The starting design is a 65-residue minibinder set against the regulatory chain of aspartate carbamoyltransferase from Methanococcoides burtonii.

Starting design: SVPFVDKEEQLGNKLKAIVADAKYFYKTIDYFADRGWKPVAINIEKDKDGRLYYVIFFRNDDLPQ

Target: MSSDDQHIREIRVHPIENGTVIDHINAGQALNVLKILNIPTSSSRVVSVLINAPSVHGRKDVVKIEGRELNVEEVDKIALIAPNATINIIRDFEVSDKDIVHIHSQIEGVVRCINPNCISNSNEPVTSKFAVSSNGQRTILRCSYCERIISDDIGEHLL

Predicted starting complex, target first:
């Protein structure tokens, strides 16, 4: 373990009294999670992020947020980019609740289609709509209108 | 020096810490990414006056040892 890794581990272990820990985020997705949560522009809370940390199953990202619980829409967006994430609600320095994120089979108004000619990208009031599938490690979105696929960069297309 | 950065501290050959006002958070991420620095840990905190700031730890594995 390098001295750089030791410094990072020390940051990672800071406990929170009340709030949320989003654990097992697919490595590389933490910044997209922050964007979903509108952090830091809307947050008045202390936030700690660990990127590319060691895990039992490879590498992960972790986000710790003091004093904030997530709403359903935020959790649904996180599930698209971090399908293996766990949402841990912390109260009095202890895990009070733990949820594994839930991936819906269809989503509307969450992702912008990558096809500029898609009817959902026109001036018409057509909400984006995608079918969601997974191969266990990877979320795949297929546009319900033009059938374009989004898979490796879903976070770049969140509305 | 970088004008939107309050402090830059080299912690090792491939590791540095950047401190600045939180309003520059994504600008800082982009600036250092263009120069080969990838974030590995981020704290967003308040000082005693309520100002929101970040400490970002960057690593650049492309630099020679």
């Amino acid at each position: 373990m390098s001295s750089d890794d030791q410094h990072i581990r020390e940051i990672r272990v800071h406990p929170i009294e009340n709030g949320t820990v989003i654990d097992h985020i697919n490595a590389g997705q933490a910044l997209n999670v922050l964007k979903i949560l509108n952090i830091p522009t809307s947050s008045s809370r202390v936030v700690s992020v660990l990127i590319n940390a060691p895990s039992v199953h490879g590498r992960k990202d972790v986000v710790k947020i003091e004093g904030r619980e997530l709403n359903v829409e935020e959790v649904d967006k996180i599930a698209l980019i971090a399908p293996n994430a766990t949402i841990n609600i912390i109260r009095d320095f202890e895990v009070s609740d733990k949820d594994i994120v839930h991936i819906h089979s269809q989503i509307e108004g969450v992702v912008r289609c990558i096809n500029p000619n898609c009817i959902s990208n026109s001036n018409e009031p057509v909400t984006s709509k995608f079918a969601v599938s997974s191969n266990g490690q990877r979320t795949i979105l297929r546009c319900s209108y033009c059938e374009r696929i989004i898979s490796d960069d879903i976070g770049e297309h969140l509305l | 020096s970088v004008p939107f950065v309050d402090k830059e501290e080299q912690l090792g050959n491939k590791l540095k810490a950047i401190v600045a006002d939180a309003k520059y958070f994504y600008k800082t991420i982009d600036y250092f990414a263009d120069r080969g620095w990838k974030p590995v840990a981020i704290n967003i905190e308040k000082d005693k006056d309520g100002r929101l700031y970040y400490v970002i730890f960057f690593r650049n594995d492309d630099l020679p040892q």

The binder's third strand pairs with a target strand, its Val40, Ile42 and Ile44 making backbone hydrogen bonds to target Ile51, Val49 and Val47. Alongside, its first helix lays Ala22, Phe25 and Tyr26 over a largely nonpolar patch formed by target Leu31, Leu34, Lys35 and Pro40. All structures and binding effects here come from computed models of the complex, not from measurement. Mutations are always in the binder, and each candidate is made from the parent sequence, the best design up to that point.

## Candidate 1

What is the effect of leucine in place of Ala22, lysine in place of Ile42 and tyrosine in place of Leu52?

Prediction: The combination is predicted to be strongly deleterious. In the parent sequence, Ala22 meets target Pro40, Ile42 rests on target Val49 and Ile51, and Leu52 is peripheral. The mutant cannot be placed reliably. Burying lysine's charge is a plausible cause, but the three effects cannot be separated.

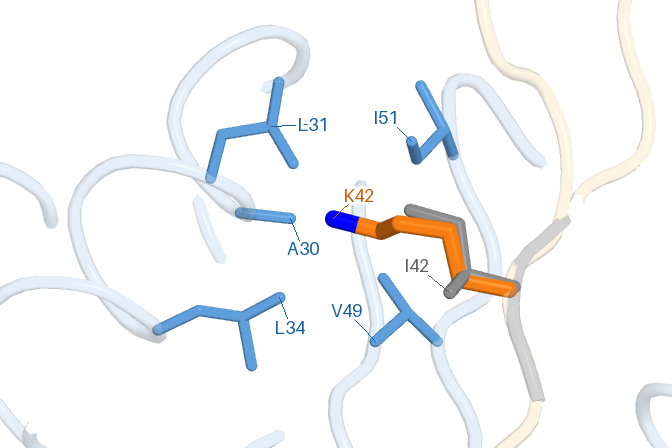
Lysine (orange) in place of Ile42 (gray), overlaid on the parent pose, with target Leu31, Leu34, Val49 and Ile51 in blue. Only one of the repeated predictions is pictured each time, with dashes for its possible hydrogen bonds; some don't hold up in repeat predictions, and the text doesn't count them.

## Candidate 2

How does serine in place of Phe25 fare?

Prediction: A weaker binder is expected. The ring covers target Leu31, Leu34 and Pro40, which a small polar serine probably cannot do, although the mutant's pose is uncertain.

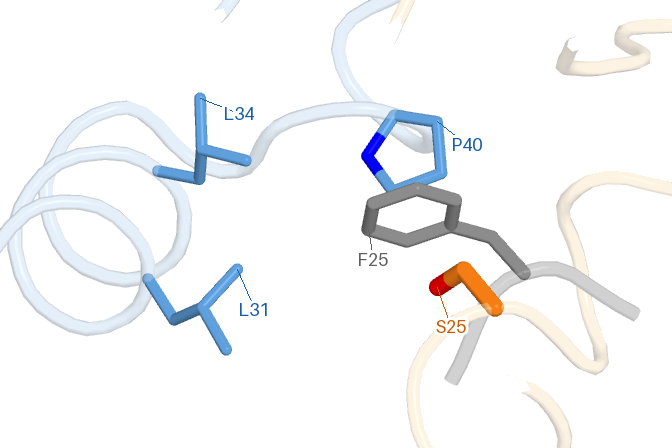
Serine in place of Phe25, with target Leu31, Leu34 and Pro40.

## Candidate 3

What follows from phenylalanine in place of Pro39?

Prediction: The modelled interface deteriorates. Proline sits against target Ile51, and no dependable pose emerges with phenylalanine. The large ring may not fit here.

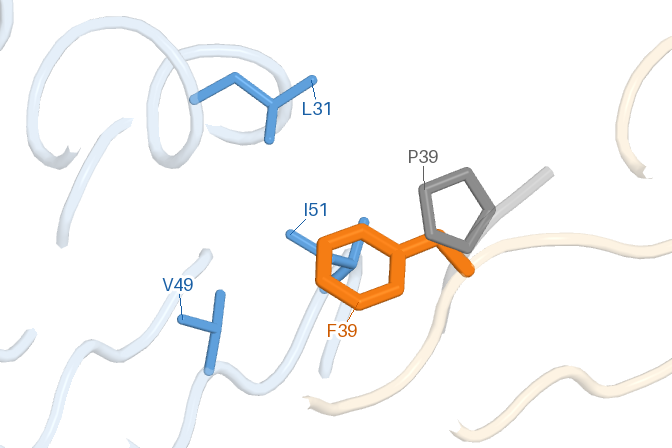
Phenylalanine in place of Pro39, with target Leu31, Val49 and Ile51.

## Candidate 4

What does glutamate in place of Asn43 do?

Prediction: It is predicted to be neutral and is not kept. A hydrogen bond to target Ser48 gives way to contact with target Ile11, while binder Leu11 reaches target His7. These changes may offset one another.

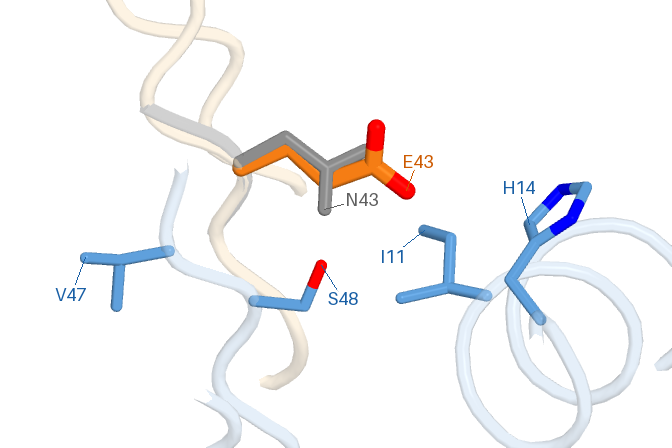
Glutamate in place of Asn43, with target Ile11, His14, Val47 and Ser48.

## Candidate 5

How does tyrosine in place of Phe57 compare?

Prediction: The modelled interface improves greatly, and this becomes the parent sequence. Both rings lie against target Ile11, so the contacts do not explain the gain. Tyrosine's hydroxyl might better suit a partly exposed site on the fourth strand.

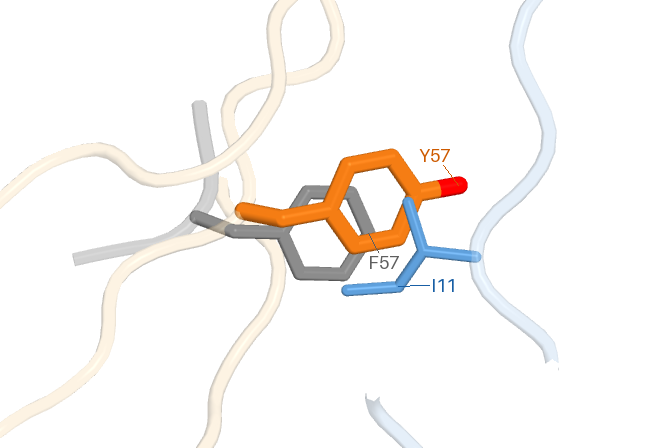
Tyrosine in place of Phe57, with target Ile11.

## Candidate 6

What happens with tryptophan in place of Tyr26?

Prediction: The mutation is predicted to be beneficial and is carried forward. Tryptophan keeps the contact with target Lys35 and the hydrogen bond to target Ile39's backbone, while trading target Pro40 for Leu31 and Leu34. Its broader ring probably covers the target helix better, though binder Phe25 loses touch with target Leu31.

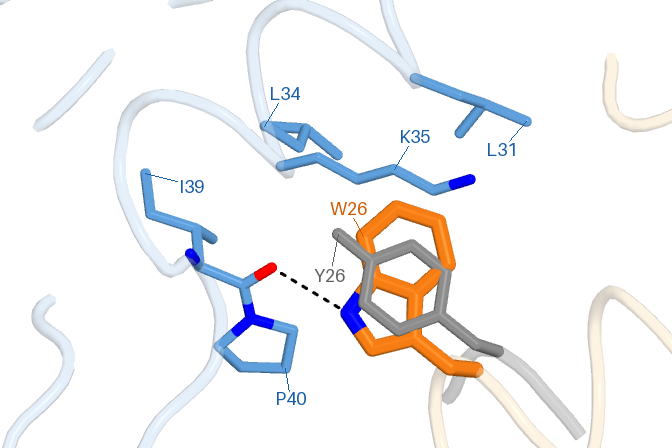
Tryptophan in place of Tyr26, with target Leu31, Leu34, Lys35, Ile39 and Pro40.

## Candidate 7

What is the effect of phenylalanine in place of Trp26?

Prediction: This candidate is expected to be a much weaker binder. Phenylalanine touches only target Lys35 and has no side-chain hydrogen bond donor. Binder Leu11, Leu15 and Val40 also lose contacts with target His7 or Ile8. In this sequence, the losses apparently outweigh gains elsewhere, including binder Phe25's return to target Leu31.

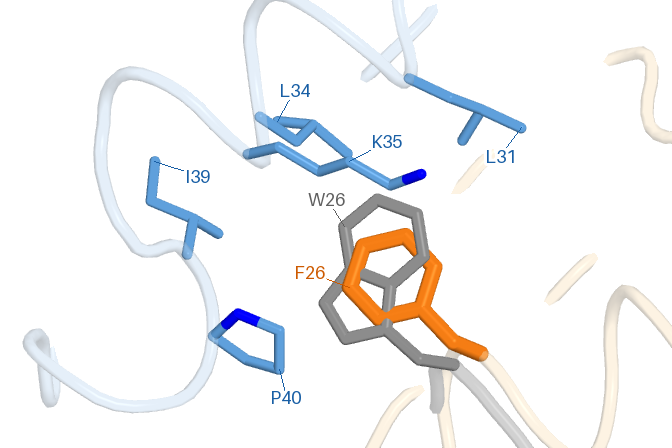
Phenylalanine in place of Trp26, with target Leu31, Leu34, Lys35 and Ile39.

## Candidate 8

How does threonine in place of Phe25 fare?

Prediction: It is predicted to be deleterious. Threonine still meets target Pro40 but no longer reaches target Leu34, suggesting that a large nonpolar side chain is needed to span them.

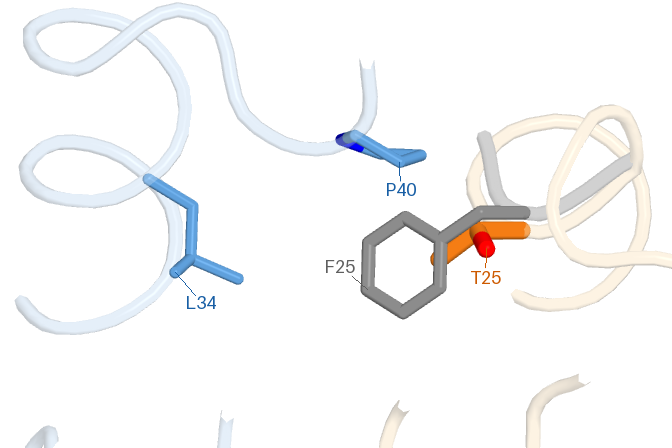
Threonine in place of Phe25, with target Leu34 and Pro40.

## Candidate 9

What does valine in place of Pro39 do?

Prediction: Binding is expected to weaken. Valine preserves the contact with target Ile51, but binder Ala41 parts from target Ile11. The branched side chain may disturb how the strand lies.

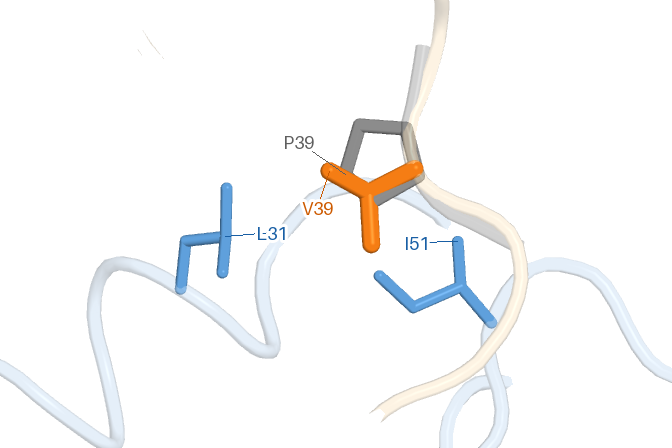
Valine in place of Pro39, with target Leu31 and Ile51.

## Candidate 10

What follows from glutamine in place of Tyr54?

Prediction: A stronger binder is expected, and Gln54 joins the parent sequence. Neither residue makes lasting contact with the target from this fourth-strand position, leaving the gain unexplained.

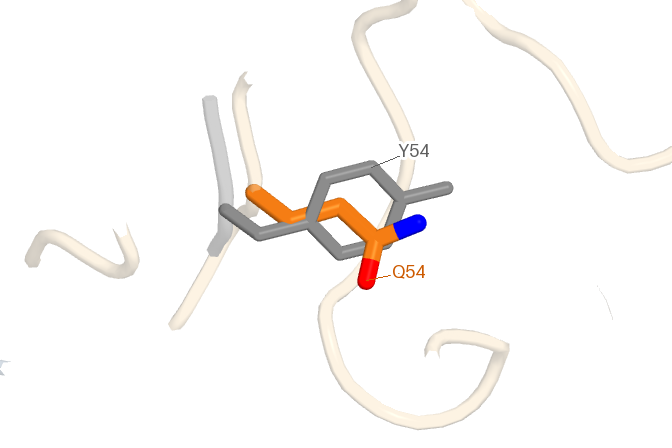
Glutamine in place of Tyr54, with no target residue near enough to show.

## Candidate 11

What happens with aspartate in place of Phe25?

Prediction: The modelled interface deteriorates sharply. Contacts with target Leu34 and Pro40 vanish, the binder shifts, and its Trp26 loses the hydrogen bond to target Ile39. New hydrogen bonds to target Arg12 and His14 seem poor compensation for putting a charge by a nonpolar patch.

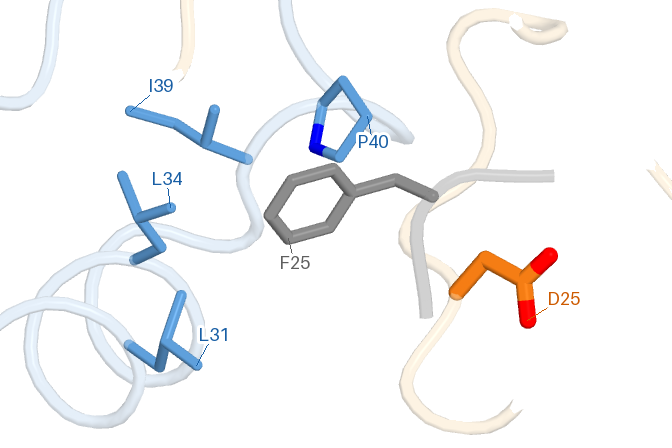
Aspartate in place of Phe25, with target Leu31, Leu34, Ile39 and Pro40.

## Candidate 12

How does alanine in place of Pro39 compare?

Prediction: The predicted effect is neutral, and proline stays. Alanine only grazes target Ile51, where proline fits closely, so compactness may matter more here than that contact.

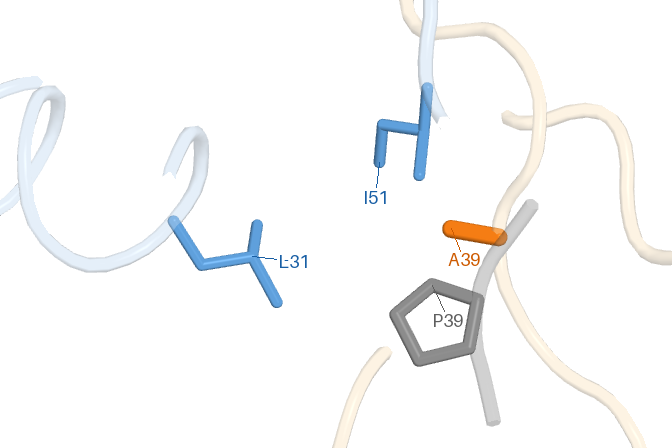
Alanine in place of Pro39, with target Leu31 and Ile51.

## Candidate 13

What does valine in place of each of Ala41, Ile42 and Asn43 do?

Prediction: Together they are predicted to be deleterious. Position 41 remains marginal, and Val42 keeps both packing and backbone pairing with target Val49, but Val43 loses the hydrogen bond to target Ser48. Valine generally suits strands, yet that seems insufficient here. No single mutation can be blamed.

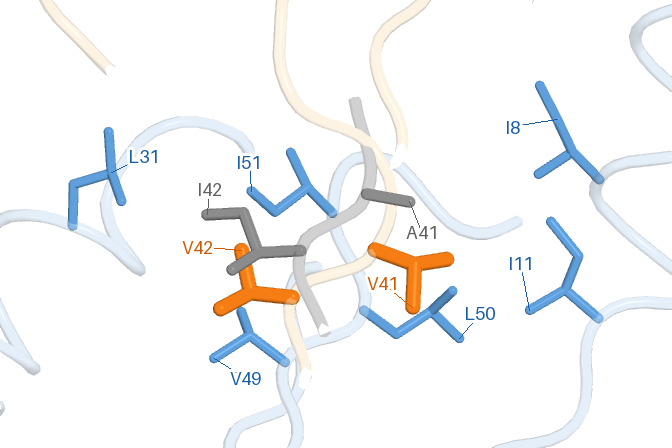
Valines in place of Ala41 and Ile42, with target Ile11, Val49, Leu50 and Ile51.

## Candidate 14

How does valine in place of Leu52 fare?

Prediction: It is predicted to be neutral, and the parent sequence stands. The shorter side chain largely withdraws from target Ser44, and binder Trp26 loses its hydrogen bond to target Ile39. Neither interaction appears essential.

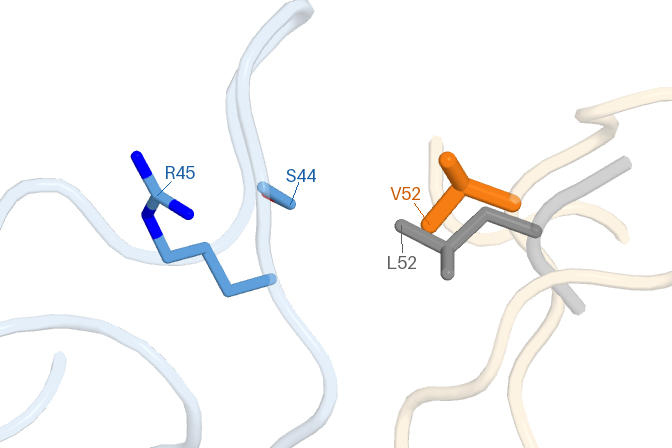
Valine in place of Leu52, with target Ser44 and Arg45.

## Candidate 15

What happens with isoleucine in place of both Leu11 and Lys16, plus phenylalanine in place of Trp26?

Prediction: The modelled interface improves, and all three are carried forward. Both isoleucines settle against target Ile8, whereas their predecessors had little target contact. Phe26 retains target Leu31 and Lys35 but loses target Leu34 and the bond to Ile39. As the binder repositions, its Asn43 hydrogen-bonds to target Arg12's backbone, its Gln54 meets target Pro40, and its Leu15 leaves target Asp4. Since Phe26 alone is strongly unfavorable in an earlier parent sequence, its effect probably depends on context.

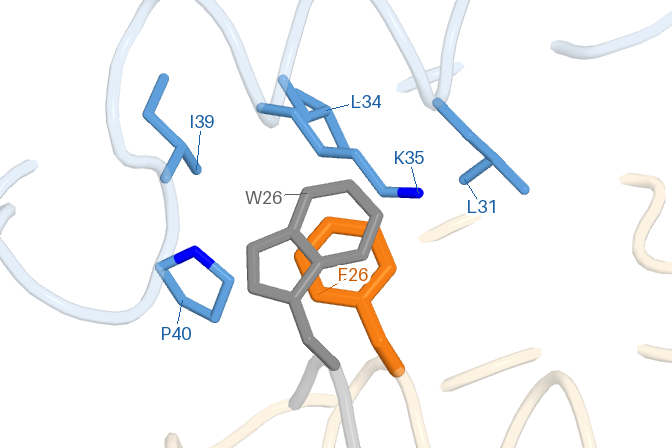
Phenylalanine in place of Trp26, with target Leu31, Leu34, Lys35, Ile39 and Pro40.

## Candidate 16

What follows from phenylalanine in place of Ile29, methionine in place of Ile42 and glycine in place of Asn43?

Prediction: A much weaker binder is expected. Position 29 still meets target Leu31, and Met42 adds target Leu31 and Ile51 to its contacts, but Gly43 forfeits the hydrogen bonds to target Arg12 and Ser48. Flexible glycine may loosen the strand, or the other two may crowd the interface.

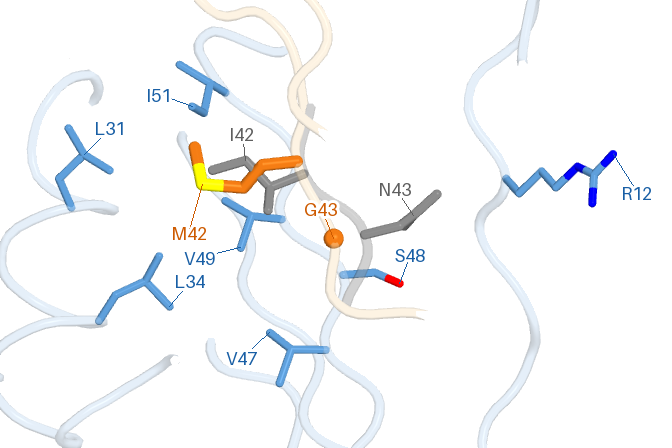
Methionine in place of Ile42 and glycine in place of Asn43, with target Arg12, Leu31, Ser48, Val49 and Ile51.

## Candidate 17

What is the effect of threonine in place of Ile42?

Prediction: The mutation is predicted to be deleterious. Packing and backbone pairing with target Val49 both persist, so the contacts offer no explanation. A hydroxyl may be costly in these nonpolar surroundings.

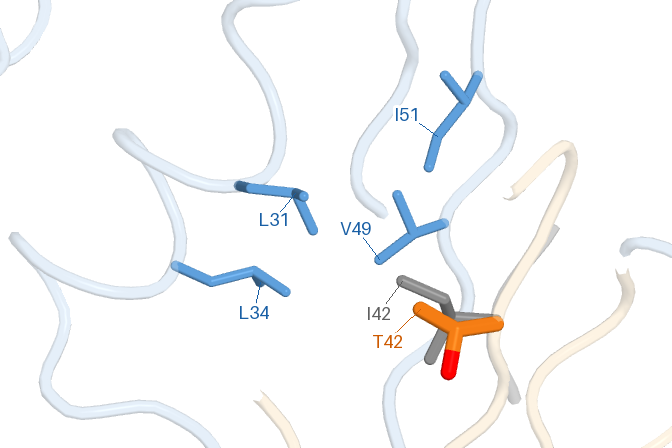
Threonine in place of Ile42, with target Leu31, Leu34, Val49 and Ile51.

## Candidate 18

How do leucine in place of Phe26, glycine in place of Asn43 and glutamate in place of Arg59 fare?

Prediction: The modelled interface deteriorates. Leu26 lets go of target Leu31 and Lys35, Gly43 drops the bonds to target Arg12 and Ser48, and position 59 loses a faint touch on target Ile11. The losses probably outweigh added packing by binder Phe25 and Ile42, though each mutation's share is unknown.

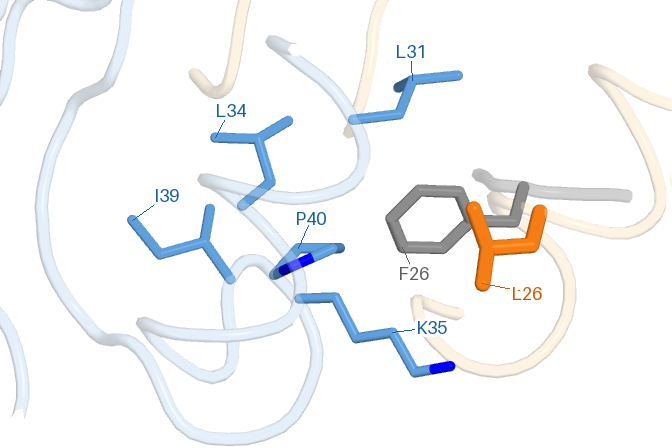
Leucine in place of Phe26, with target Leu31, Leu34 and Lys35.

## What this target wants from a binder

Candidate 15 is the best overall and is expected to bind much more strongly than the starting design. It carries the new residues Ile11, Ile16, Phe26, Gln54 and Tyr57.

Final design: SVPFVDKEEQIGNKLIAIVADAKYFFKTIDYFADRGWKPVAINIEKDKDGRLYQVIYFRNDDLPQ

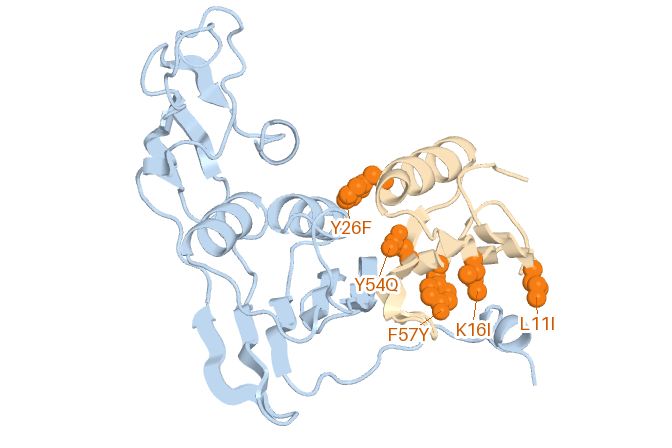
The final complex, with the target pale blue, the binder pale orange and side chains that differ from the start as orange spheres.

The predictions favor a binder strand whose positions 40, 42 and 44 pair with target Ile51, Val49 and Val47. Along it, they favor nonpolar isoleucine at 42 and compact proline or alanine at 39. Asparagine at 43 supplies hydrogen bonds, though glutamate is tolerated in the starting design.

On the binder helix, they favor Phe25 bridging target Leu34 and Pro40, and an aromatic residue at 26 against target Leu31 and Lys35. Tryptophan does best as a single change, while phenylalanine succeeds alongside binder Ile11 and Ile16, which engage target Ile8. On the fourth strand, they favor Gln54, and Tyr57 against target Ile11.

The models argue against small polar or charged residues at binder position 25, polar ones at 42, and bulky or branched ones at 39. Glycine at 43 is also suspect, though it appears only in combinations.